Which part of the target does the binder cover? It covers a patch where one face of a helix, the loop leading into it and a neighboring strand come together, largely greasy but edged with small polar residues. The target is a MADS-box domain-containing protein from Penicillium, and MADS-box proteins are best known as DNA-binding transcription factors. The binder is a nanobody, a single antibody domain that makes contact mostly through three loops, CDR1, CDR2 and CDR3. Nothing here was measured in a laboratory: the structures and the effects on binding are all computational predictions.

The target sequence is: MAALKTTRSKNSSTRKLMHQKQYRRKANMLKKASEYSKMCDADVCVGIRMRETGQVHILSADSSGFWAFLISQLSSYYPTPTVMTDRDLEKTREETVSREQR

The starting binder is: QVQLQESGGGLVQPGGSLRLSCAASGSTSGIIIMGWYRQDPGKGRELVALISTQGNTHYAGSVKGRFTISRDNAKNTVYLEMSSLKPEDTAVYYCNAVRLSRGGVLTGFWGQGTQVTVSS

Predicted complex (target, then binder):
């Protein structure tokens, strides 16, 4: 009995877990791109297009700004793309650490 | 939120030089790239040159070697040094900036344009 009705409750939890999964997987991809960028002295850009919605996400480990040209060509794309950079991850970590006064 | 003010256009003879300037003001802290496009009457805008905040440059093939883009990050200003100008360089030149917001959203901004005319 509970197993059948847990499908409805599971759908709510599944949707929440799916959003967390997407975020964590993008963050992990960006960490690997940043690692490669630093270790191999390269500029890395990862493009993600969600097939259902057409939503674009860009993950950029690009300290020289080489990929900024291509990224900028998406400024008129719809739905409006999002960009996450390795500098954003560093800022967020530093701000979190500073606020916690570690 | 970003305002772009172009200057430096005008009339020059073939072989002449001009320097375009574009100053950005307003919410400039997220600008990742700035530069110039140009437009012939009845056509779309074509890329001329772009420069990222970190100094990486991109040029259209038709202007490479004749035009130089540079930037002053302290002034949020980009410059286009145009030399060996040809009649086919005649166009309205538009400053462009692309800003990445804190939420990771790209927005493009344009100036009103400055006319460059190369004619004897």

How does the starting binder sit on that patch? Numbers simply count along each chain, not by an antibody scheme. In the model, the target's F69, on the helix, is the hub: the binder's I33 (CDR1), L47 (framework), and L50 and H58 (CDR2) all pack against it. Q54 and N56 of CDR2 lie over the target's loop at S64, G65 and F66, while Y37 hydrogen-bonds to Q73. CDR3 reaches the rest of the helix and the strand, with V98 on S72 and S75, L100 on V83, L106 on I71, L74, S75 and V83, and the backbone of G104 paired with that of V83. This binder is the first current lead, and each candidate below changes the lead of its moment.

Could you give me your best estimate of whether V105I strengthens, weakens or preserves binding to the target? Preserves it, by this estimate, so the current lead stays. V105 is in CDR3, at the edge of the interface, where it only grazes the target's T80 and P81. Isoleucine is one carbon larger and just as greasy, and it grazes the same two residues. So small a change at so light a contact probably has little to act on.

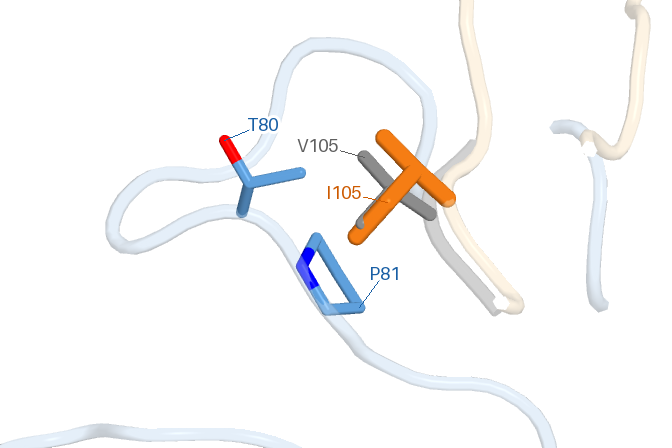
V105I in close-up, with the old side chain in gray, the new one in orange and the target's T80 and P81 in blue. Only one of the repeated predictions is pictured each time, with dashes for its possible hydrogen bonds; a bond that most other predictions lack is treated as absent in the text.

Is binding impaired by G103D? No, it's preserved in the prediction, and the lead is unchanged. G103 is also in CDR3, but it has no steady contact with the target, and neither does the aspartate that replaces it. The mutation adds a negative charge, yet the charge finds no lasting partner, which probably explains why so little changes.

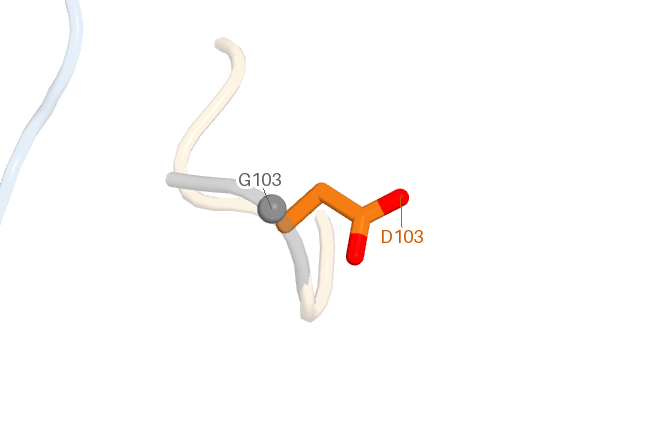
G103D in close-up, with no target residue close enough to be drawn.

Does H58Y reduce the binder's affinity for the target? Yes, predicted affinity seems to decrease, and the candidate is set aside. H58 sits in CDR2 and packs on the target's F69. Tyrosine is aromatic too, and it packs on the same F69, so the contacts alone don't explain the loss. One possibility is that the bulkier ring fits less comfortably there.

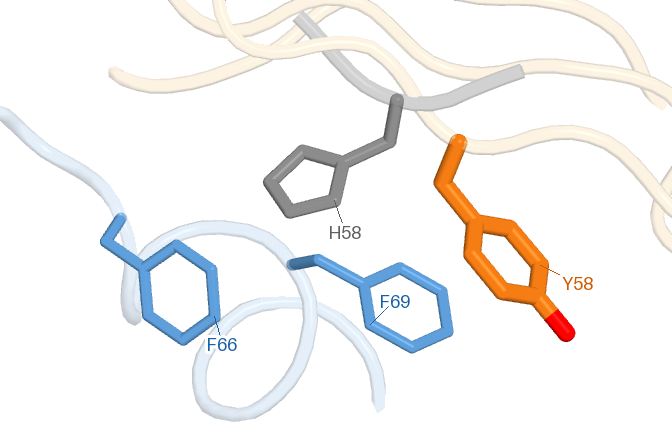
H58Y in close-up, with the target's F66 and F69.

Does G108A reduce the binder's affinity for the target? No, the prediction is that it raises it, and G108A becomes the current lead. Position 108 is near the end of CDR3 and only brushes the target's S75, before and after the mutation. Elsewhere, the side chain of the binder's N56 gains a hydrogen bond to the backbone of the target's F66. How a single added methyl group at 108 would bring that about isn't clear from the contacts.

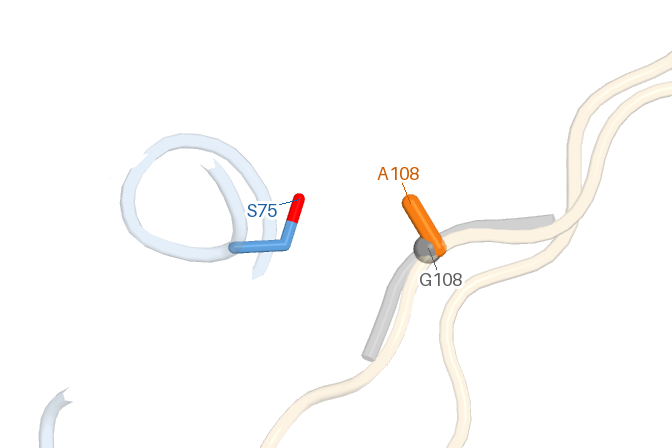
G108A in close-up, with the target's S75.

Could you give me your best estimate of whether G104M strengthens, weakens or preserves binding to the target? Weakens, by this estimate, so the lead with A108 stays. G104, in CDR3, pairs backbone to backbone with the target's V83. Methionine keeps that bond and even packs on V83 and M84. In exchange, L106 loses its packing on L74, and N56 swaps its bond to the backbone of F66 for one to S64. The likely trouble is the bulk of a long side chain where glycine has none.

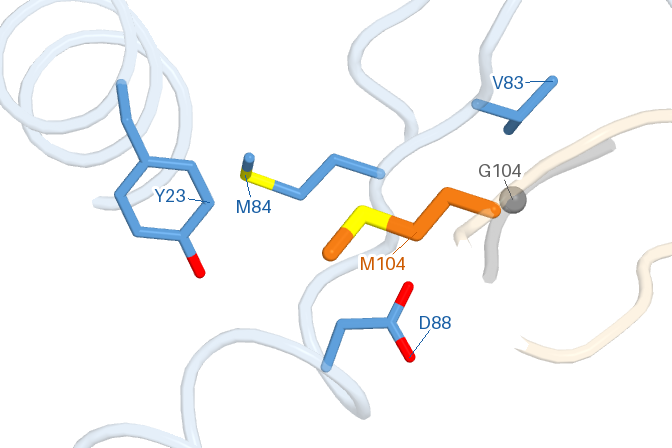
G104M in close-up, with the target's Y23, V83, M84 and D88.

Is binding impaired by G104I? Yes, severely impaired in the prediction, and the lead is kept. Here the backbone bond between G104 and the target's V83 disappears, and isoleucine merely skims P81, T82 and V83. L47 also comes off F69, although S52 and N56 now pack on G65. Isoleucine is bulky close to the backbone, which probably makes the pairing with the strand hard to keep.

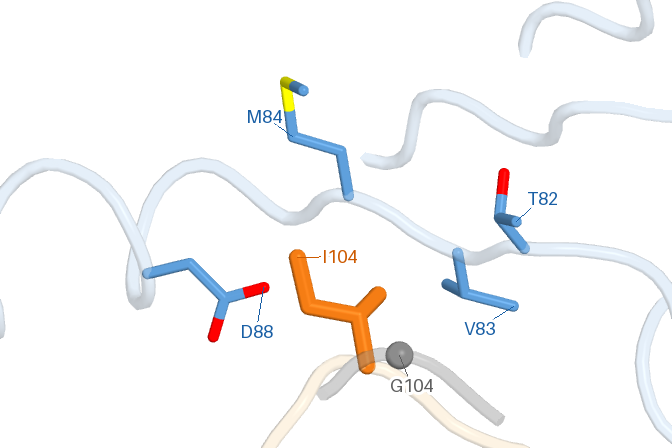
G104I in close-up, with the target's T82, V83, M84 and D88.

Does V98D reduce the binder's affinity for the target? Yes, predicted affinity seems to fall a long way, and the lead stands. V98, at the start of CDR3, packs on the target's S72 and S75, on the helix. With aspartate there, the model no longer settles on a reliable placement of the binder, so there are no new contacts to read. A plausible reason is that a negative charge is costly where a greasy side chain was packed.

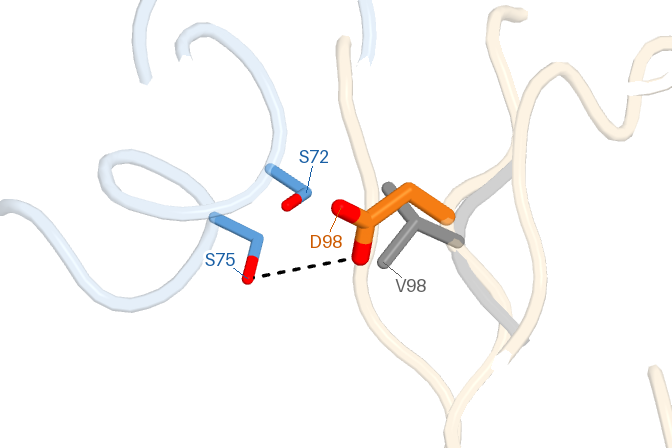
V98D in close-up, with the target's S72 and S75.

Does S52L reduce the binder's affinity for the target? Yes, the prediction is that it reduces it greatly, and the lead doesn't move. S52 is a small CDR2 residue that lightly touches the target's S64, G65 and A68. Leucine is greasy and much larger, and the modelled complex loses its dependable arrangement. There is probably too little room here for the extra bulk.

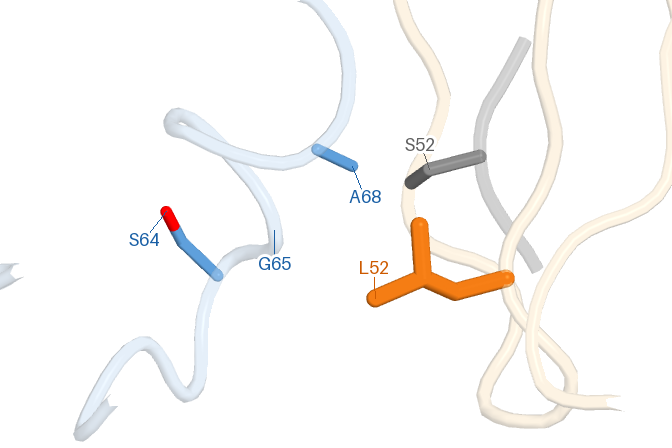
S52L in close-up, with the target's S64, G65 and A68.

Could you give me your best estimate of whether H58K strengthens, weakens or preserves binding to the target? Weakens, by a wide margin in this estimate, so H58 remains in the lead. Lysine still packs on the target's F69, but the surroundings change. Y37 loses its hydrogen bond to Q73, L47 leaves F69, and N56 gives up its bond to the backbone of F66, while I33 gains S72 and N56 gains F69. Lysine's flexible, charged chain is probably a poor substitute for a compact aromatic ring against F69.

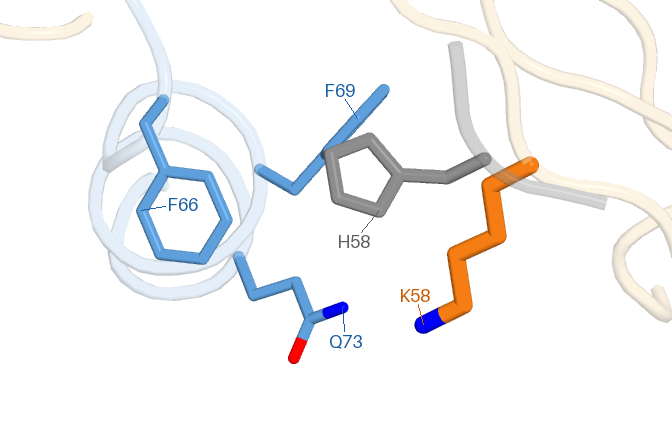
H58K in close-up, with the target's F66, F69 and Q73.

Is binding impaired by I33F? Yes, heavily impaired by prediction, and the lead is retained. I33, in CDR1, packs on the target's A68 and F69, near the middle of the patch. Phenylalanine is greasy as well, but larger, and the model offers no trustworthy pose with it in place. Since the greasy character is kept, size is the likelier problem.

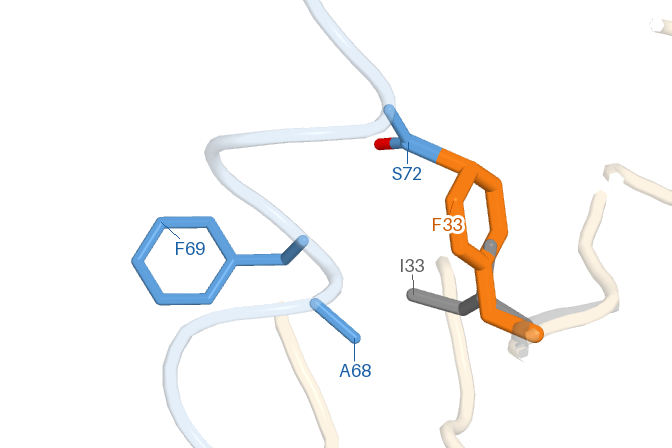
I33F in close-up, with the target's A68, F69 and S72.

Does L106I reduce the binder's affinity for the target? No, predicted affinity seems steady, and the lead carries on unchanged. L106, in CDR3, packs on the target's I71, L74, S75 and V83. Isoleucine holds on to the first three and loses V83. The two side chains have the same number of carbons and are equally greasy, which probably lets one stand in for the other.

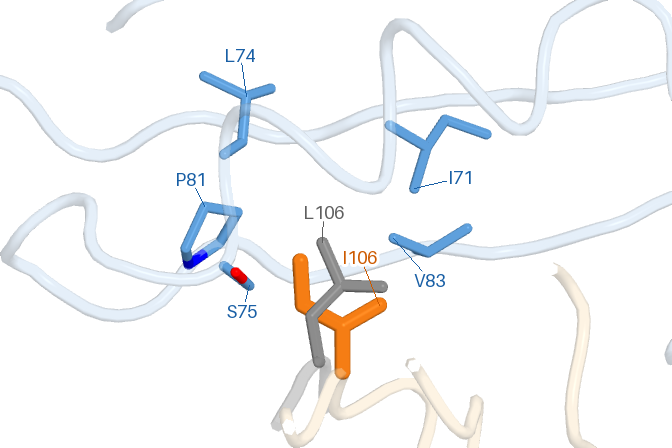
L106I in close-up, with the target's I71, L74, S75, P81 and V83.

Does L50R reduce the binder's affinity for the target? Yes, it is predicted to reduce it sharply, and the lead holds. L50, at the start of CDR2, packs on the target's F69. Arginine is longer and positively charged, and the binder's modelled position becomes uncertain. A charge probably fits badly where a greasy side chain was resting against a greasy ring.

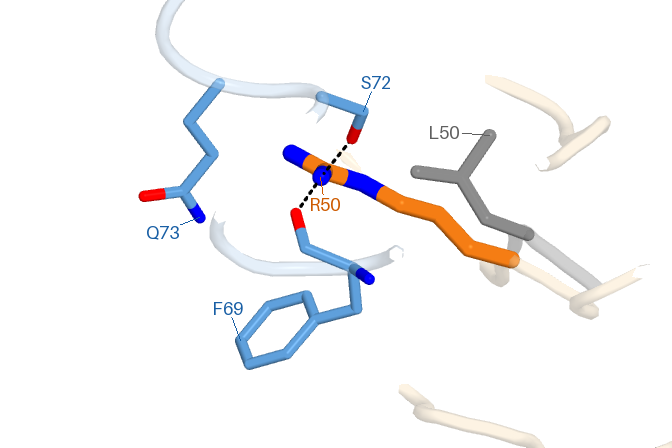
L50R in close-up, with the target's F69, S72 and Q73.

Could you give me your best estimate of whether I32R strengthens, weakens or preserves binding to the target? Weakens, and strongly, by this estimate, so the lead remains. I32, in CDR1, touches the target's A68 and I71 only lightly. Even so, putting arginine there leaves the model without a pose it can stand behind. The likely reason is a long, charged side chain facing greasy neighbors.

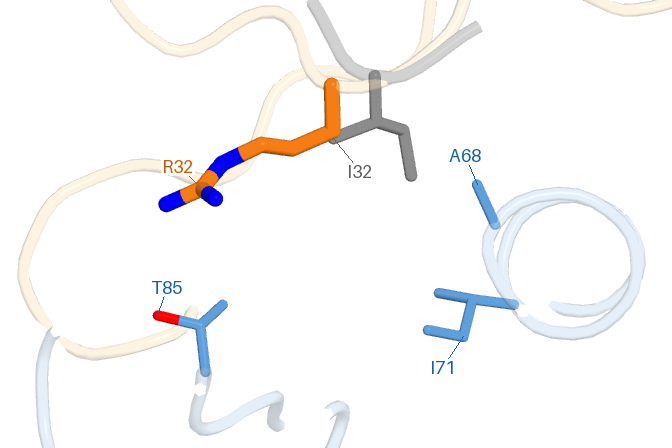
I32R in close-up, with the target's A68, I71 and T85.

Is binding impaired by L100F? Not at all; it's enhanced in the prediction, and L100F joins G108A in a new current lead. L100, in CDR3, packs only on the target's V83. Phenylalanine keeps V83 and adds I71 and T85. Around it, I32 now packs on I71, the side chain of Q54 bonds to the backbone of S63, and L106 pairs backbone to backbone with P81. The larger, greasy ring probably helps by covering more of the surface between helix and strand.

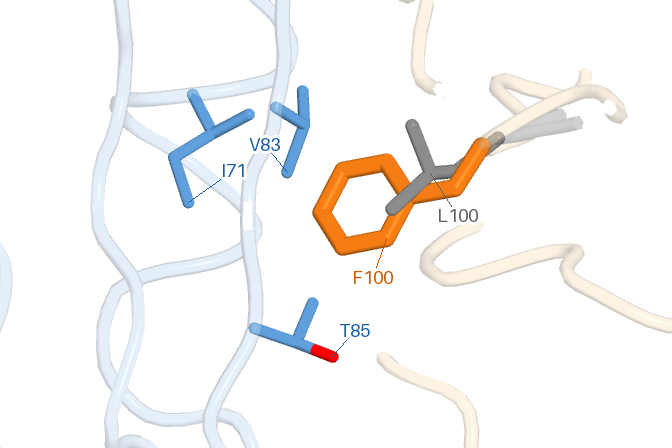
L100F in close-up, with the target's I71, V83 and T85.

Does G104S reduce the binder's affinity for the target? Yes, predicted affinity seems to decrease, and the lead with F100 and A108 stays. Serine is small, and the backbone bond to the target's V83 survives. But Q54 loses its bond to the backbone of S63, and F100 no longer packs on I71. Even a modest side chain seems unwelcome here, probably because the spot is tight.

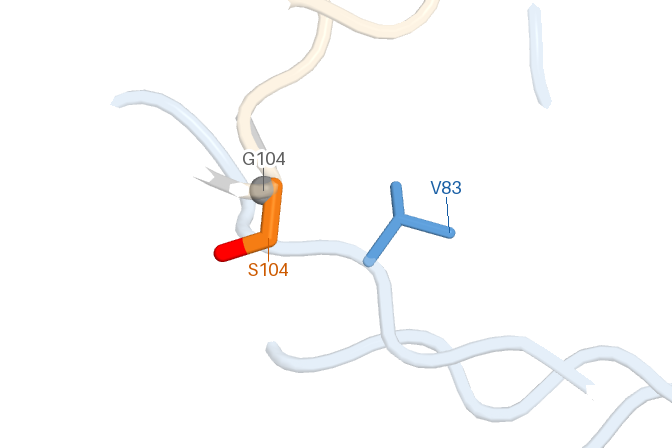
G104S in close-up, with the target's V83.

Does S52N reduce the binder's affinity for the target? Yes, by prediction it reduces it greatly, and S52 stays in the lead. Asparagine is polar, like serine, but larger, and the model again fails to place the binder with any assurance near S64, G65 and A68. Because polarity is kept, size is once more the likelier cause.

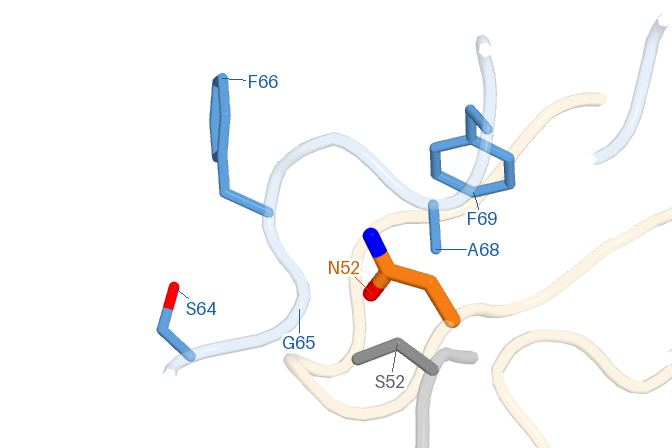
S52N in close-up, with the target's S64, G65, F66, A68 and F69.

Could you give me your best estimate of whether I33N strengthens, weakens or preserves binding to the target? Weakens, and by a large step in this estimate, so the lead is unchanged. I33 packs on the target's A68 and F69, and asparagine puts a polar group in its place. No dependable pose emerges. Losing a greasy side chain against a greasy surface is the probable cost.

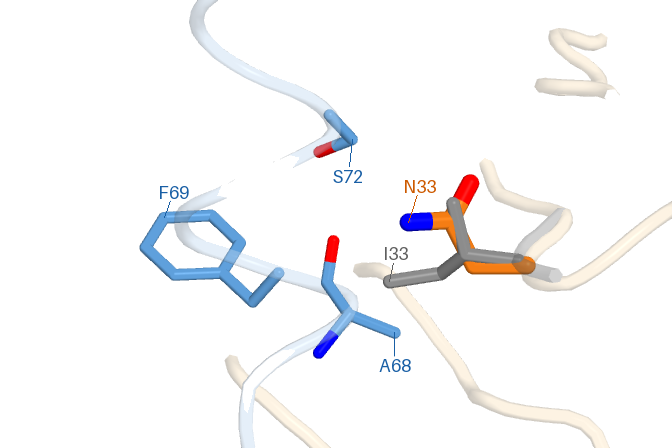
I33N in close-up, laid onto the earlier design's pose, with the target's A68, F69 and S72.

Which design comes out best? The one carrying G108A and L100F, which is predicted to bind better than the starting binder, with moderate confidence in its modelled interface. Whether it binds in reality is unknown.

The best design is: QVQLQESGGGLVQPGGSLRLSCAASGSTSGIIIMGWYRQDPGKGRELVALISTQGNTHYAGSVKGRFTISRDNAKNTVYLEMSSLKPEDTAVYYCNAVRFSRGGVLTAFWGQGTQVTVSS

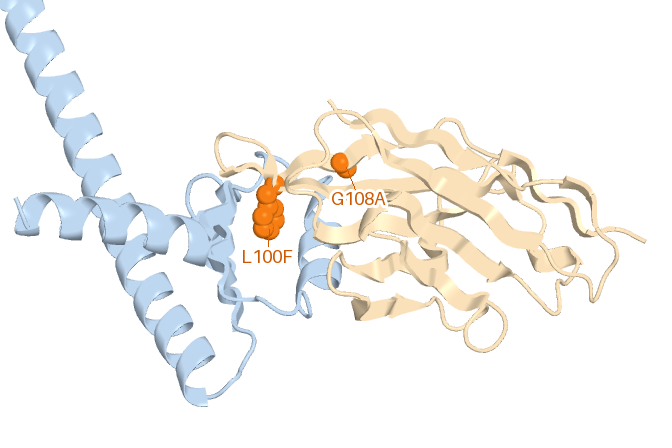
The whole complex of the best design, with the target in pale blue, the binder in pale orange and the side chains that differ from the start as orange spheres.

What, then, does this target want from a binder? The predictions favor a greasy center over the target's F69 and A68. Position 33 does best with isoleucine, since both a larger ring and a polar side chain cost a great deal, and positions 32 and 50 favor greasy residues over arginine. Position 58 favors histidine: tyrosine costs something, lysine far more. Position 52 calls for a small side chain, as serine outdoes both leucine and asparagine.

In CDR3, the predictions favor a large aromatic side chain at 100, spanning I71, V83 and T85, though it was tried only with A108 already present. Glycine is favored at 104, where serine, methionine and isoleucine all lose ground, even when the backbone bond to V83 survives. Position 98 favors valine over a negative charge, and 106 accepts leucine or isoleucine. Alanine beats glycine at 108 for reasons the contacts leave open, while 103 and 105 seem tolerant of the single change tried at each. Y37, L47, Q54 and N56 also touch the target, but they were never varied, so their worth is untested even in prediction. Above all, avoid charge in the greasy center and added bulk where the fit is already close.